The target is a DUF7793 domain-containing protein from Arthrobacter.

Target sequence: MHTALLRRCTSRTPEGHDVGRFSLRALAGLLHVRWQPDLVIDRTDITLAAAAIQARGGPNLPLLVEVCGLREITRDARDAILAYRHSPRIAILGSDAVDLVLTAFAVRSPIETRFFTDRDEAVGWLLQG

Starting antibody Fv, with VH and VL each numbered sequentially: VH: QVQLVQSGAEVKKPGASVKVSCKASGYKFTVYVINWMRQAPGQGLEWMGWIIFFSGVAKYADKFQGRVTFTLDTSISTAYMELSRLRSDDTAVYYCARLLDSRRKGAYWGQGTLVTVSS VL: DVVMTQSPLSLPVTLGQPASISCRSSQSLQYLGQPPRLHWYLQKPGQSPQLLIYKASNRASGVPDRFSGSGSGTDFTLKISRVEAEDVGVYYCMQPEHSPYTFGQGTKLEIK

Predicted complex (target, then binder):
Amino acid sequence: MHTALLRRCTSRTPEGHDVGRFSLRALAGLLHVRWQPDLVIDRTDITLAAAAIQARGGPNLPLLVEVCGLREITRDARDAILAYRHSPRIAILGSDAVDLVLTAFAVRSPIETRFFTDRDEAVGWLLQG
Amino acid sequence: QVQLVQSGAEVKKPGASVKVSCKASGYKFTVYVINWMRQAPGQGLEWMGWIIFFSGVAKYADKFQGRVTFTLDTSISTAYMELSRLRSDDTAVYYCARLLDSRRKGAYWGQGTLVTVSS
Amino acid sequence: DVVMTQSPLSLPVTLGQPASISCRSSQSLQYLGQPPRLHWYLQKPGQSPQLLIYKASNRASGVPDRFSGSGSGTDFTLKISRVEAEDVGVYYCMQPEHSPYTFGQGTKLEIK
């Protein structure tokens, strides 16, 4: 795995607050969660993200989950992700194949989940049902 | 209630361009995807691409890349499809559609716009 | 491009009898255990297409229960348990799983 690919991700996130481990934004018709690069995502991270999503409001918006240069998702975090039920569809936007391999377990979610490297295709899929 | 209403039939010469409108009602201030299809006389349906209403992001089928452009005028809830360098085999009925709205368990198609390209 | 092959292309049916239409895709329309992204539309004479079945087996709102859909992977079937005069038209399967979106050639259903 190339270190250069992982580091390119750090320059792509001008939109969220850079202090926390993820940012959450409401976009037209969906919610966008962007994880900071180089994280090991644990259960606490998922619990906080799920709470933030639920606090943003209305019923069950589609969810765009952007990851970039992930190091790992812990077993407890994966269990929490698979238990999550508050979105009708989830698109996972990864920066490369490593991000997609690390998130591939999410296909076992009861929520329709798809994987993308192109943001526009991910958004188009999320909005078409 | 959702409705898509398209502009009227057009007759064009080869080499010209045509611009078909698709006005949405019942969607005001809602984000959705408009697909464009065409159907040549006596033939099946062909997908041309889609546009995301509000953002204006579009995807085109490779066959039409470079000849078709999708645009929006969000102030009047209208999507447009422009096809350039028309040929006689572009003669078809052109449709705008939301192909699936799973929440409402339905789809919405415009009434179609016949574009005739004759030399 | 994903090729959608319908069979038969012409389907004459006696009123009140069952009808069955096959649709085969050149690639899987089913992402793992998720519902296949395969939709059926009916285009009645002189009309725009209307949705009958979405995601292989779900009836659209207002569609009579004599219509049913089934299938997975690459093989799909639309069934009409008892054909009525109003069922005349051209039936299309369509997939939005792969870009470009593609339709089958159509099956023209007629009353004998």

All structures and outcomes here are computed predictions, untested by experiment.

The first mutant is VH Val57→Arg + VL Pro96→Arg, and it is predicted to bind more tightly than the starting design. VH Arg57 keeps valine's contact with target Asp120 and adds a salt bridge to it. VL Arg96 hydrogen-bonds to the backbone of target Gly129, whereas proline had no lasting contact. Either substitution could be responsible, and both carry forward into the reference, the design to beat.

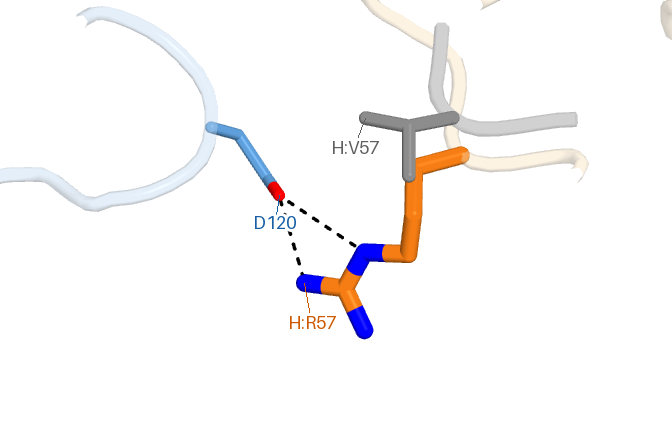
VH Val57→Arg beside target Asp120, with the old side chain gray, the new one orange and the target blue. Each close-up shows one of several predicted models, with close polar atoms joined by dashes; a bond that most other predictions lack is treated as absent in the text.

The VH Arg57→His mutant is expected to lose much of its affinity. Arginine pairs with target Asp120, but with histidine the antibody cannot be placed reliably. Histidine is shorter and mostly neutral, though that alone need not explain so large a drop.

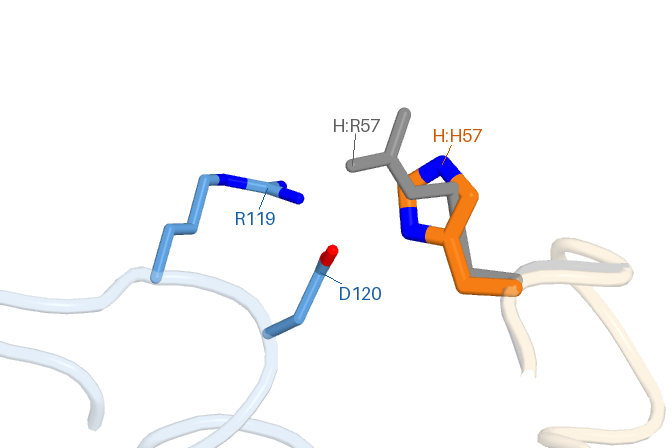
VH Arg57→His with target Arg119 and Asp120.

For the binder carrying VH Val33→Gln, modelled association is strongly disfavored relative to the reference. Valine rests against target Gln128, and the mutant has no dependable binding geometry. A longer, polar side chain may fit poorly in this space.

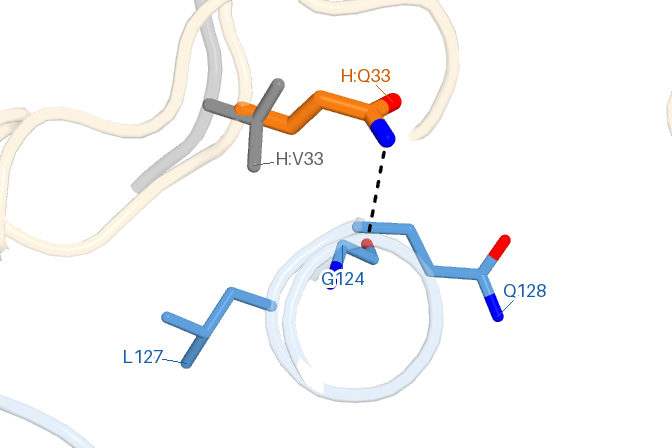
VH Val33→Gln with target Gly124, Leu127 and Gln128.

It seems from the prediction that VL Tyr31→Gln binds less strongly than the reference. Tyrosine lies against target Arg114 and hydrogen-bonds to the backbone of target Phe115. The mutant's placement is uncertain, but glutamine plausibly cannot replace the ring's flat surface.

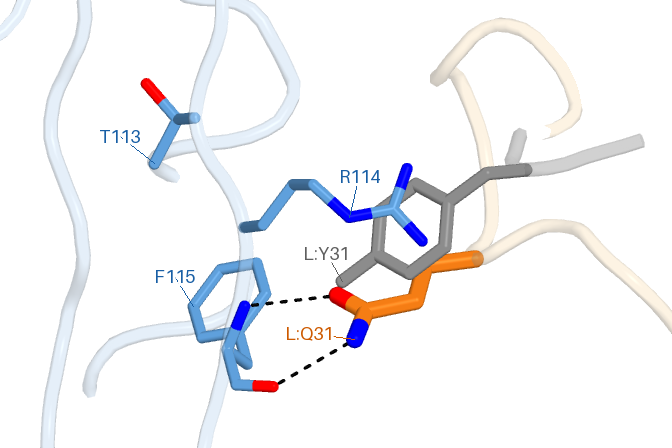
VL Tyr31→Gln with target Thr113, Arg114 and Phe115.

In predicted binding, VL Arg37→Tyr makes the antibody superior to the reference. Arginine forms a salt bridge with target Glu112, touches Trp125 and hydrogen-bonds to the Gly129 backbone, but it also sits near the target's positive Arg114. Tyrosine hydrogen-bonds to target Glu112 and Trp125 and lies against both, as well as Arg114. Relief of charge repulsion and a well-fitted ring probably outweigh the lost salt bridge. This mutant becomes the reference.

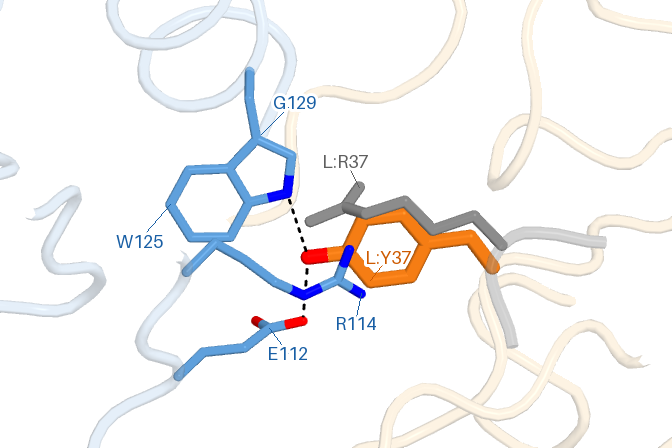
VL Arg37→Tyr with target Glu112, Arg114, Trp125 and Gly129.

Next is VL Tyr31→Trp + VL Leu32→Met, and the result is a looser predicted binder than the reference. Tryptophan keeps the contact with target Arg114 and reaches Phe115, while methionine meets target Val107 as leucine does. Elsewhere, some contacts form, but VH Tyr32 leaves target Gly29 and Leu127, and VH Arg98 loses its hydrogen bond to the Leu127 backbone. The decline cannot be assigned to either substitution.

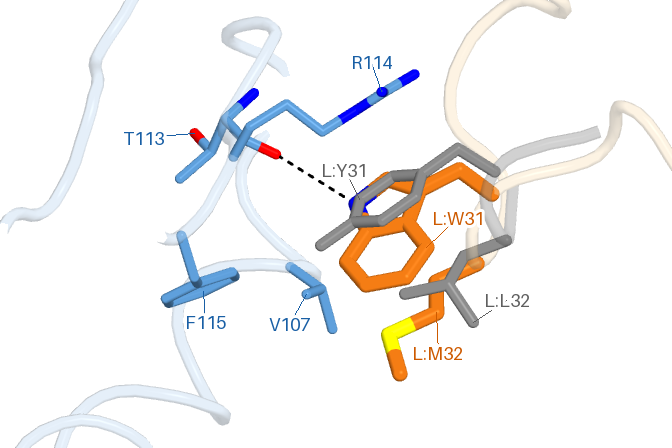
VL Tyr31→Trp + VL Leu32→Met with target Val107, Thr113, Arg114 and Phe115.

The VH Arg57→Val mutant is expected to keep roughly the affinity of the reference. Valine still touches target Asp120, so the salt bridge appears dispensable. This hints that VL Arg96 supplied the first mutant's gain, although the background has since changed. The reference retains VH Arg57.

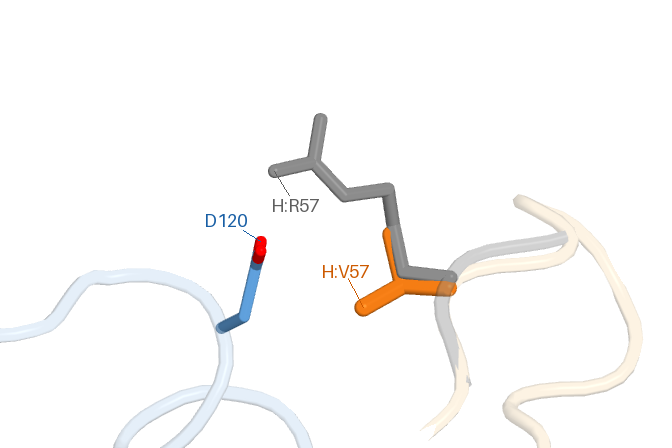
VH Arg57→Val with target Asp120.

With VH Ile52→Gln, computed association is disfavored relative to the reference. Isoleucine sits against Val123 on a target helix, whereas glutamine only grazes that residue and nearby Asp120, Gly124 and Leu127. The likely cost is the loss of a snug hydrophobic contact.

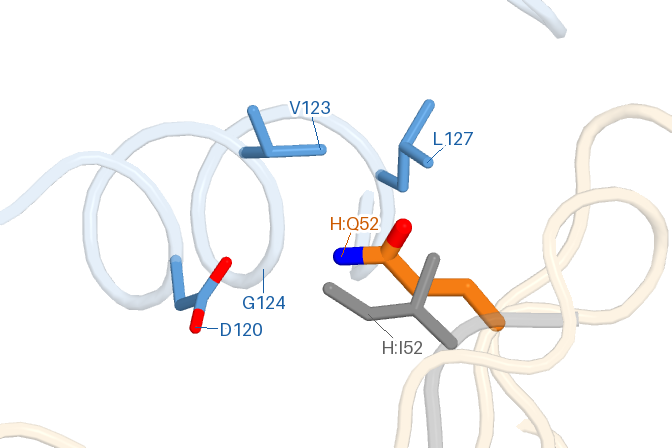
VH Ile52→Gln with target Asp120, Val123, Gly124 and Leu127.

The VL Tyr37→His mutant appears, as modelled, to bind less strongly than the reference. Histidine preserves the hydrogen bond to target Glu112 but gives up the one to Trp125, along with tyrosine's close fit against Glu112, Arg114 and Trp125. The smaller ring probably cannot span this patch.

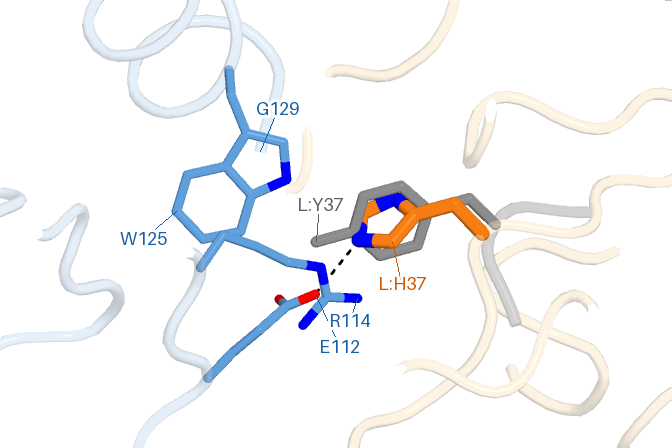
VL Tyr37→His with target Glu112, Arg114, Trp125 and Gly129.

In terms of predicted binding, VH Val33→Gly + VL Tyr31→Lys makes the antibody far inferior to the reference. The valine contacts target Leu127 and Gln128, and the tyrosine target Arg114; the mutant yields no trustworthy complex. Glycine may leave a gap and lysine may repel Arg114, but their effects cannot be separated.

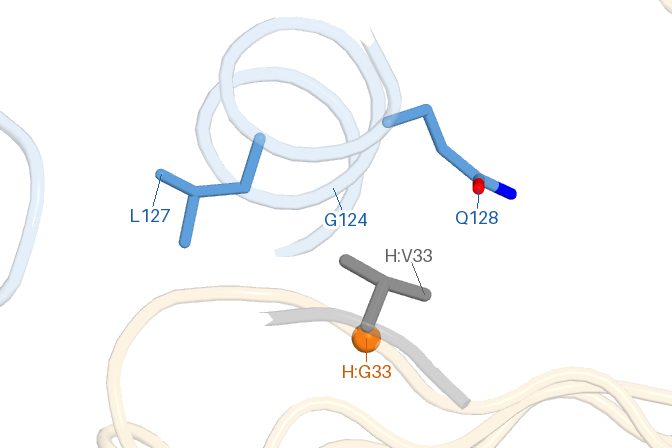
VH Val33→Gly, with the mutant laid onto the reference's pose, beside target Gly124, Leu127 and Gln128.

The substitution now under evaluation is VL Tyr31→His, and it gives a much looser predicted binder. Histidine lies against target Arg114 as tyrosine does, so the local contact does not explain the size of the loss. Farther away, VH Tyr32 and VH Arg98 again let go of target Leu127, while VH Val31 picks up target Ala28 and Gly29.

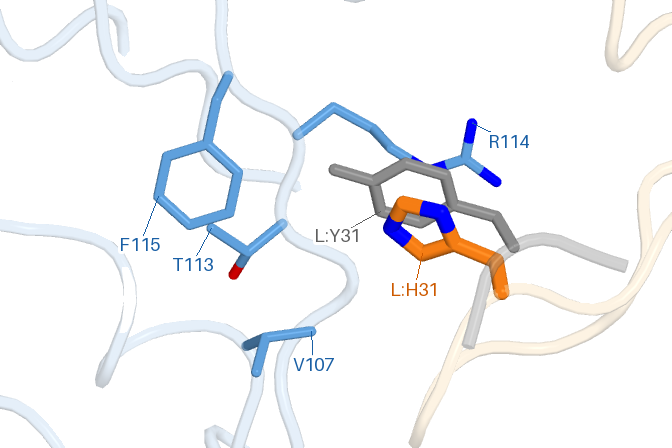
VL Tyr31→His with target Val107, Thr113, Arg114 and Phe115.

The VH Ala58→Thr + VL Tyr31→His mutant is predicted to lose a great deal of affinity. In the reference, the alanine has no persistent target contact and the tyrosine meets target Arg114; the mutant's binding mode is unresolved. Histidine alone already causes a large loss, so threonine's contribution remains unknown.

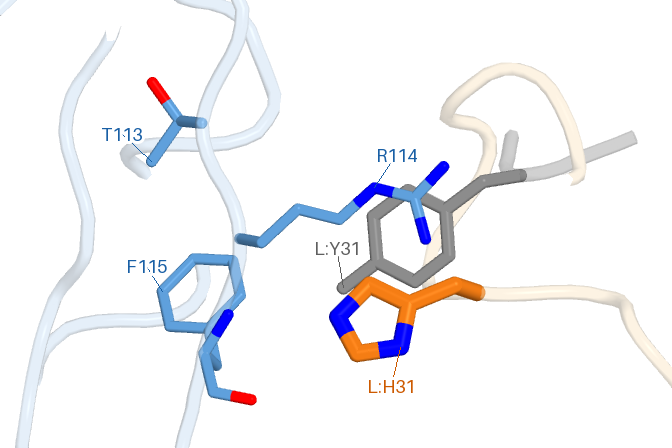
VL Tyr31→His in the double mutant, with target Thr113, Arg114 and Phe115.

For the antibody bearing VL Tyr31→Ser, predicted association is heavily disfavored, and no reliable arrangement on the target emerges. Serine keeps a hydroxyl but is presumably too short to supply the surface that tyrosine presents to target Arg114.

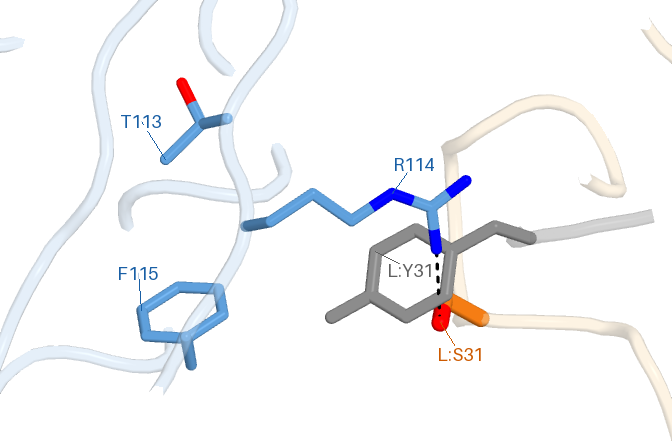
VL Tyr31→Ser with target Thr113, Arg114 and Phe115.

It seems from the computation that VL Tyr31→Arg binds less strongly than the reference. Arginine maintains contact with target Arg114 but brings like charges together, a probable penalty. The VH Tyr32 and VH Arg98 contacts with target Leu127 also disappear.

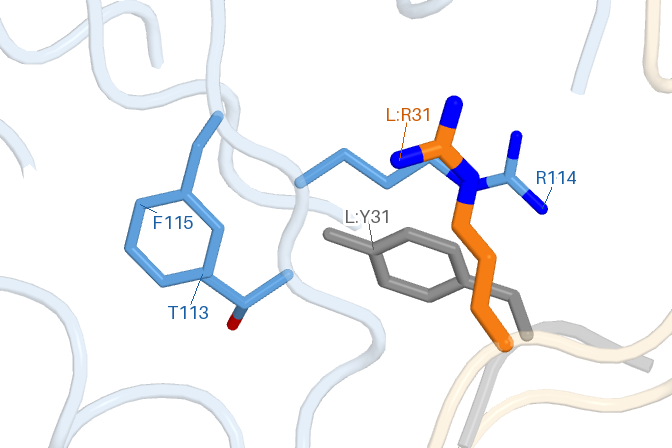
VL Tyr31→Arg with target Thr113, Arg114 and Phe115.

In modelled binding, VH Phe54→Ile + VL Arg96→Glu leaves the antibody far inferior to the reference. The phenylalanine touches target Ala28 and the arginine hydrogen-bonds to the backbone of target Gly129, while the mutant cannot be positioned with confidence. Isoleucine lacks the ring and glutamate's charged side chain cannot donate that bond, so either or both may matter.

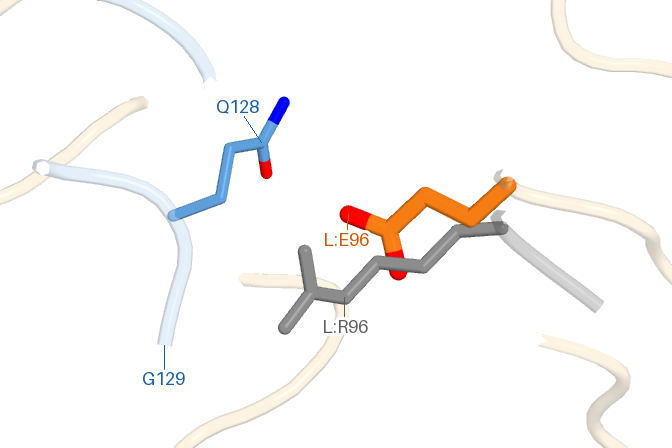
VL Arg96→Glu with target Gln128 and Gly129.

Next comes VH Phe54→Met, and the resulting antibody is computed to be a looser binder than the reference. Methionine only brushes target Ala28, where phenylalanine makes firm contact, and VH Tyr32 slips off target Gly29 and Leu127. A rigid ring may suit this nonpolar spot better than a flexible chain.

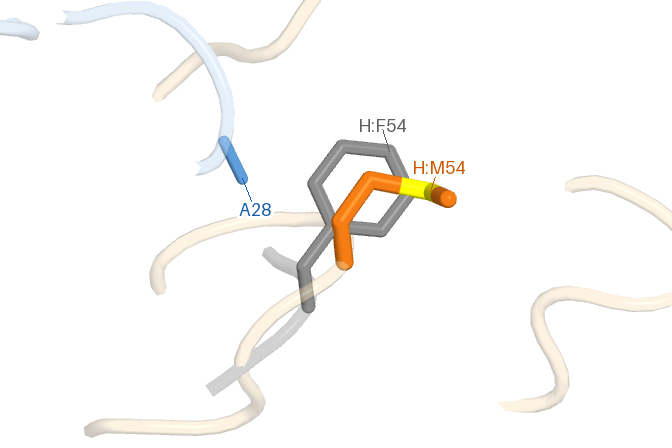
VH Phe54→Met with target Ala28.

The VH Ser102→Glu mutant is expected to gain affinity. Serine's hydrogen bond to target Arg89 gives way to a salt bridge, and the glutamate's backbone hydrogen-bonds to that of target Gly129. VL Tyr101 also settles against target Gln128. These gains apparently outweigh the nearby negative charge of target Glu112 and the loss of the bond from VL Arg96 to Gly129. This mutant becomes the reference.

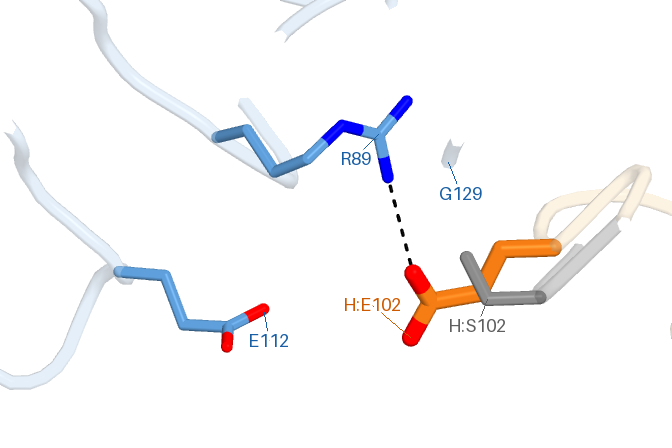
VH Ser102→Glu with target Arg89, Glu112 and Gly129.

The best design overall carries VH Val57→Arg + VH Ser102→Glu + VL Arg37→Tyr + VL Pro96→Arg. It is predicted to bind far better than the starting design, with moderate confidence in the modelled interface.

Final sequence: VH: QVQLVQSGAEVKKPGASVKVSCKASGYKFTVYVINWMRQAPGQGLEWMGWIIFFSGRAKYADKFQGRVTFTLDTSISTAYMELSRLRSDDTAVYYCARLLDERRKGAYWGQGTLVTVSS VL: DVVMTQSPLSLPVTLGQPASISCRSSQSLQYLGQPPYLHWYLQKPGQSPQLLIYKASNRASGVPDRFSGSGSGTDFTLKISRVEAEDVGVYYCMQREHSPYTFGQGTKLEIK

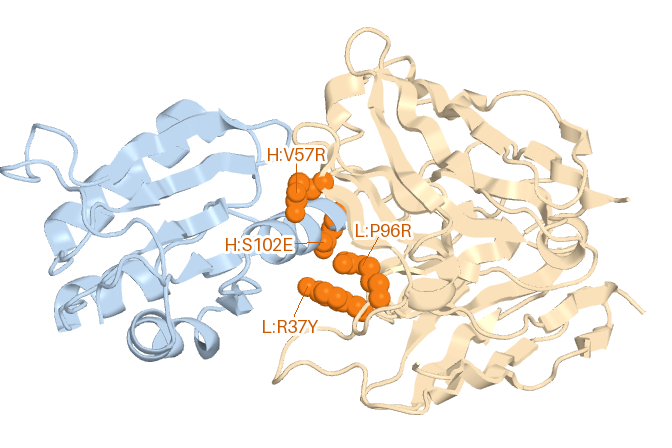
The whole final complex, with the target pale blue, the binder pale orange and the side chains that differ from the start as orange spheres.

Around target Glu112, Arg114 and Trp125, the predictions favor tyrosine at both VL 31 and VL 37. Every mutant that replaces VL Tyr31 fares worse, and tyrosine outperforms both arginine and histidine at VL 37. They also favor glutamate at VH 102, facing target Arg89. Other salt bridges, from VL Lys55, VL Glu97 and VH Lys59 to target Glu112, Arg114 and Glu121 respectively, are present in the model but untested by substitution.

Along the target helix bearing Val123, Leu127 and Gln128, and at neighboring Ala28, the predictions favor fitted nonpolar side chains: valine at VH 33, isoleucine at VH 52 and phenylalanine at VH 54. Arginine at VL 96 looks useful, though it is never changed alone, and VH 57 accepts either arginine or valine. The choices they disfavor are histidine at VH 57, glutamine at VH 33 or VH 52, methionine at VH 54, and smaller or positively charged replacements for the tyrosines beside target Arg114.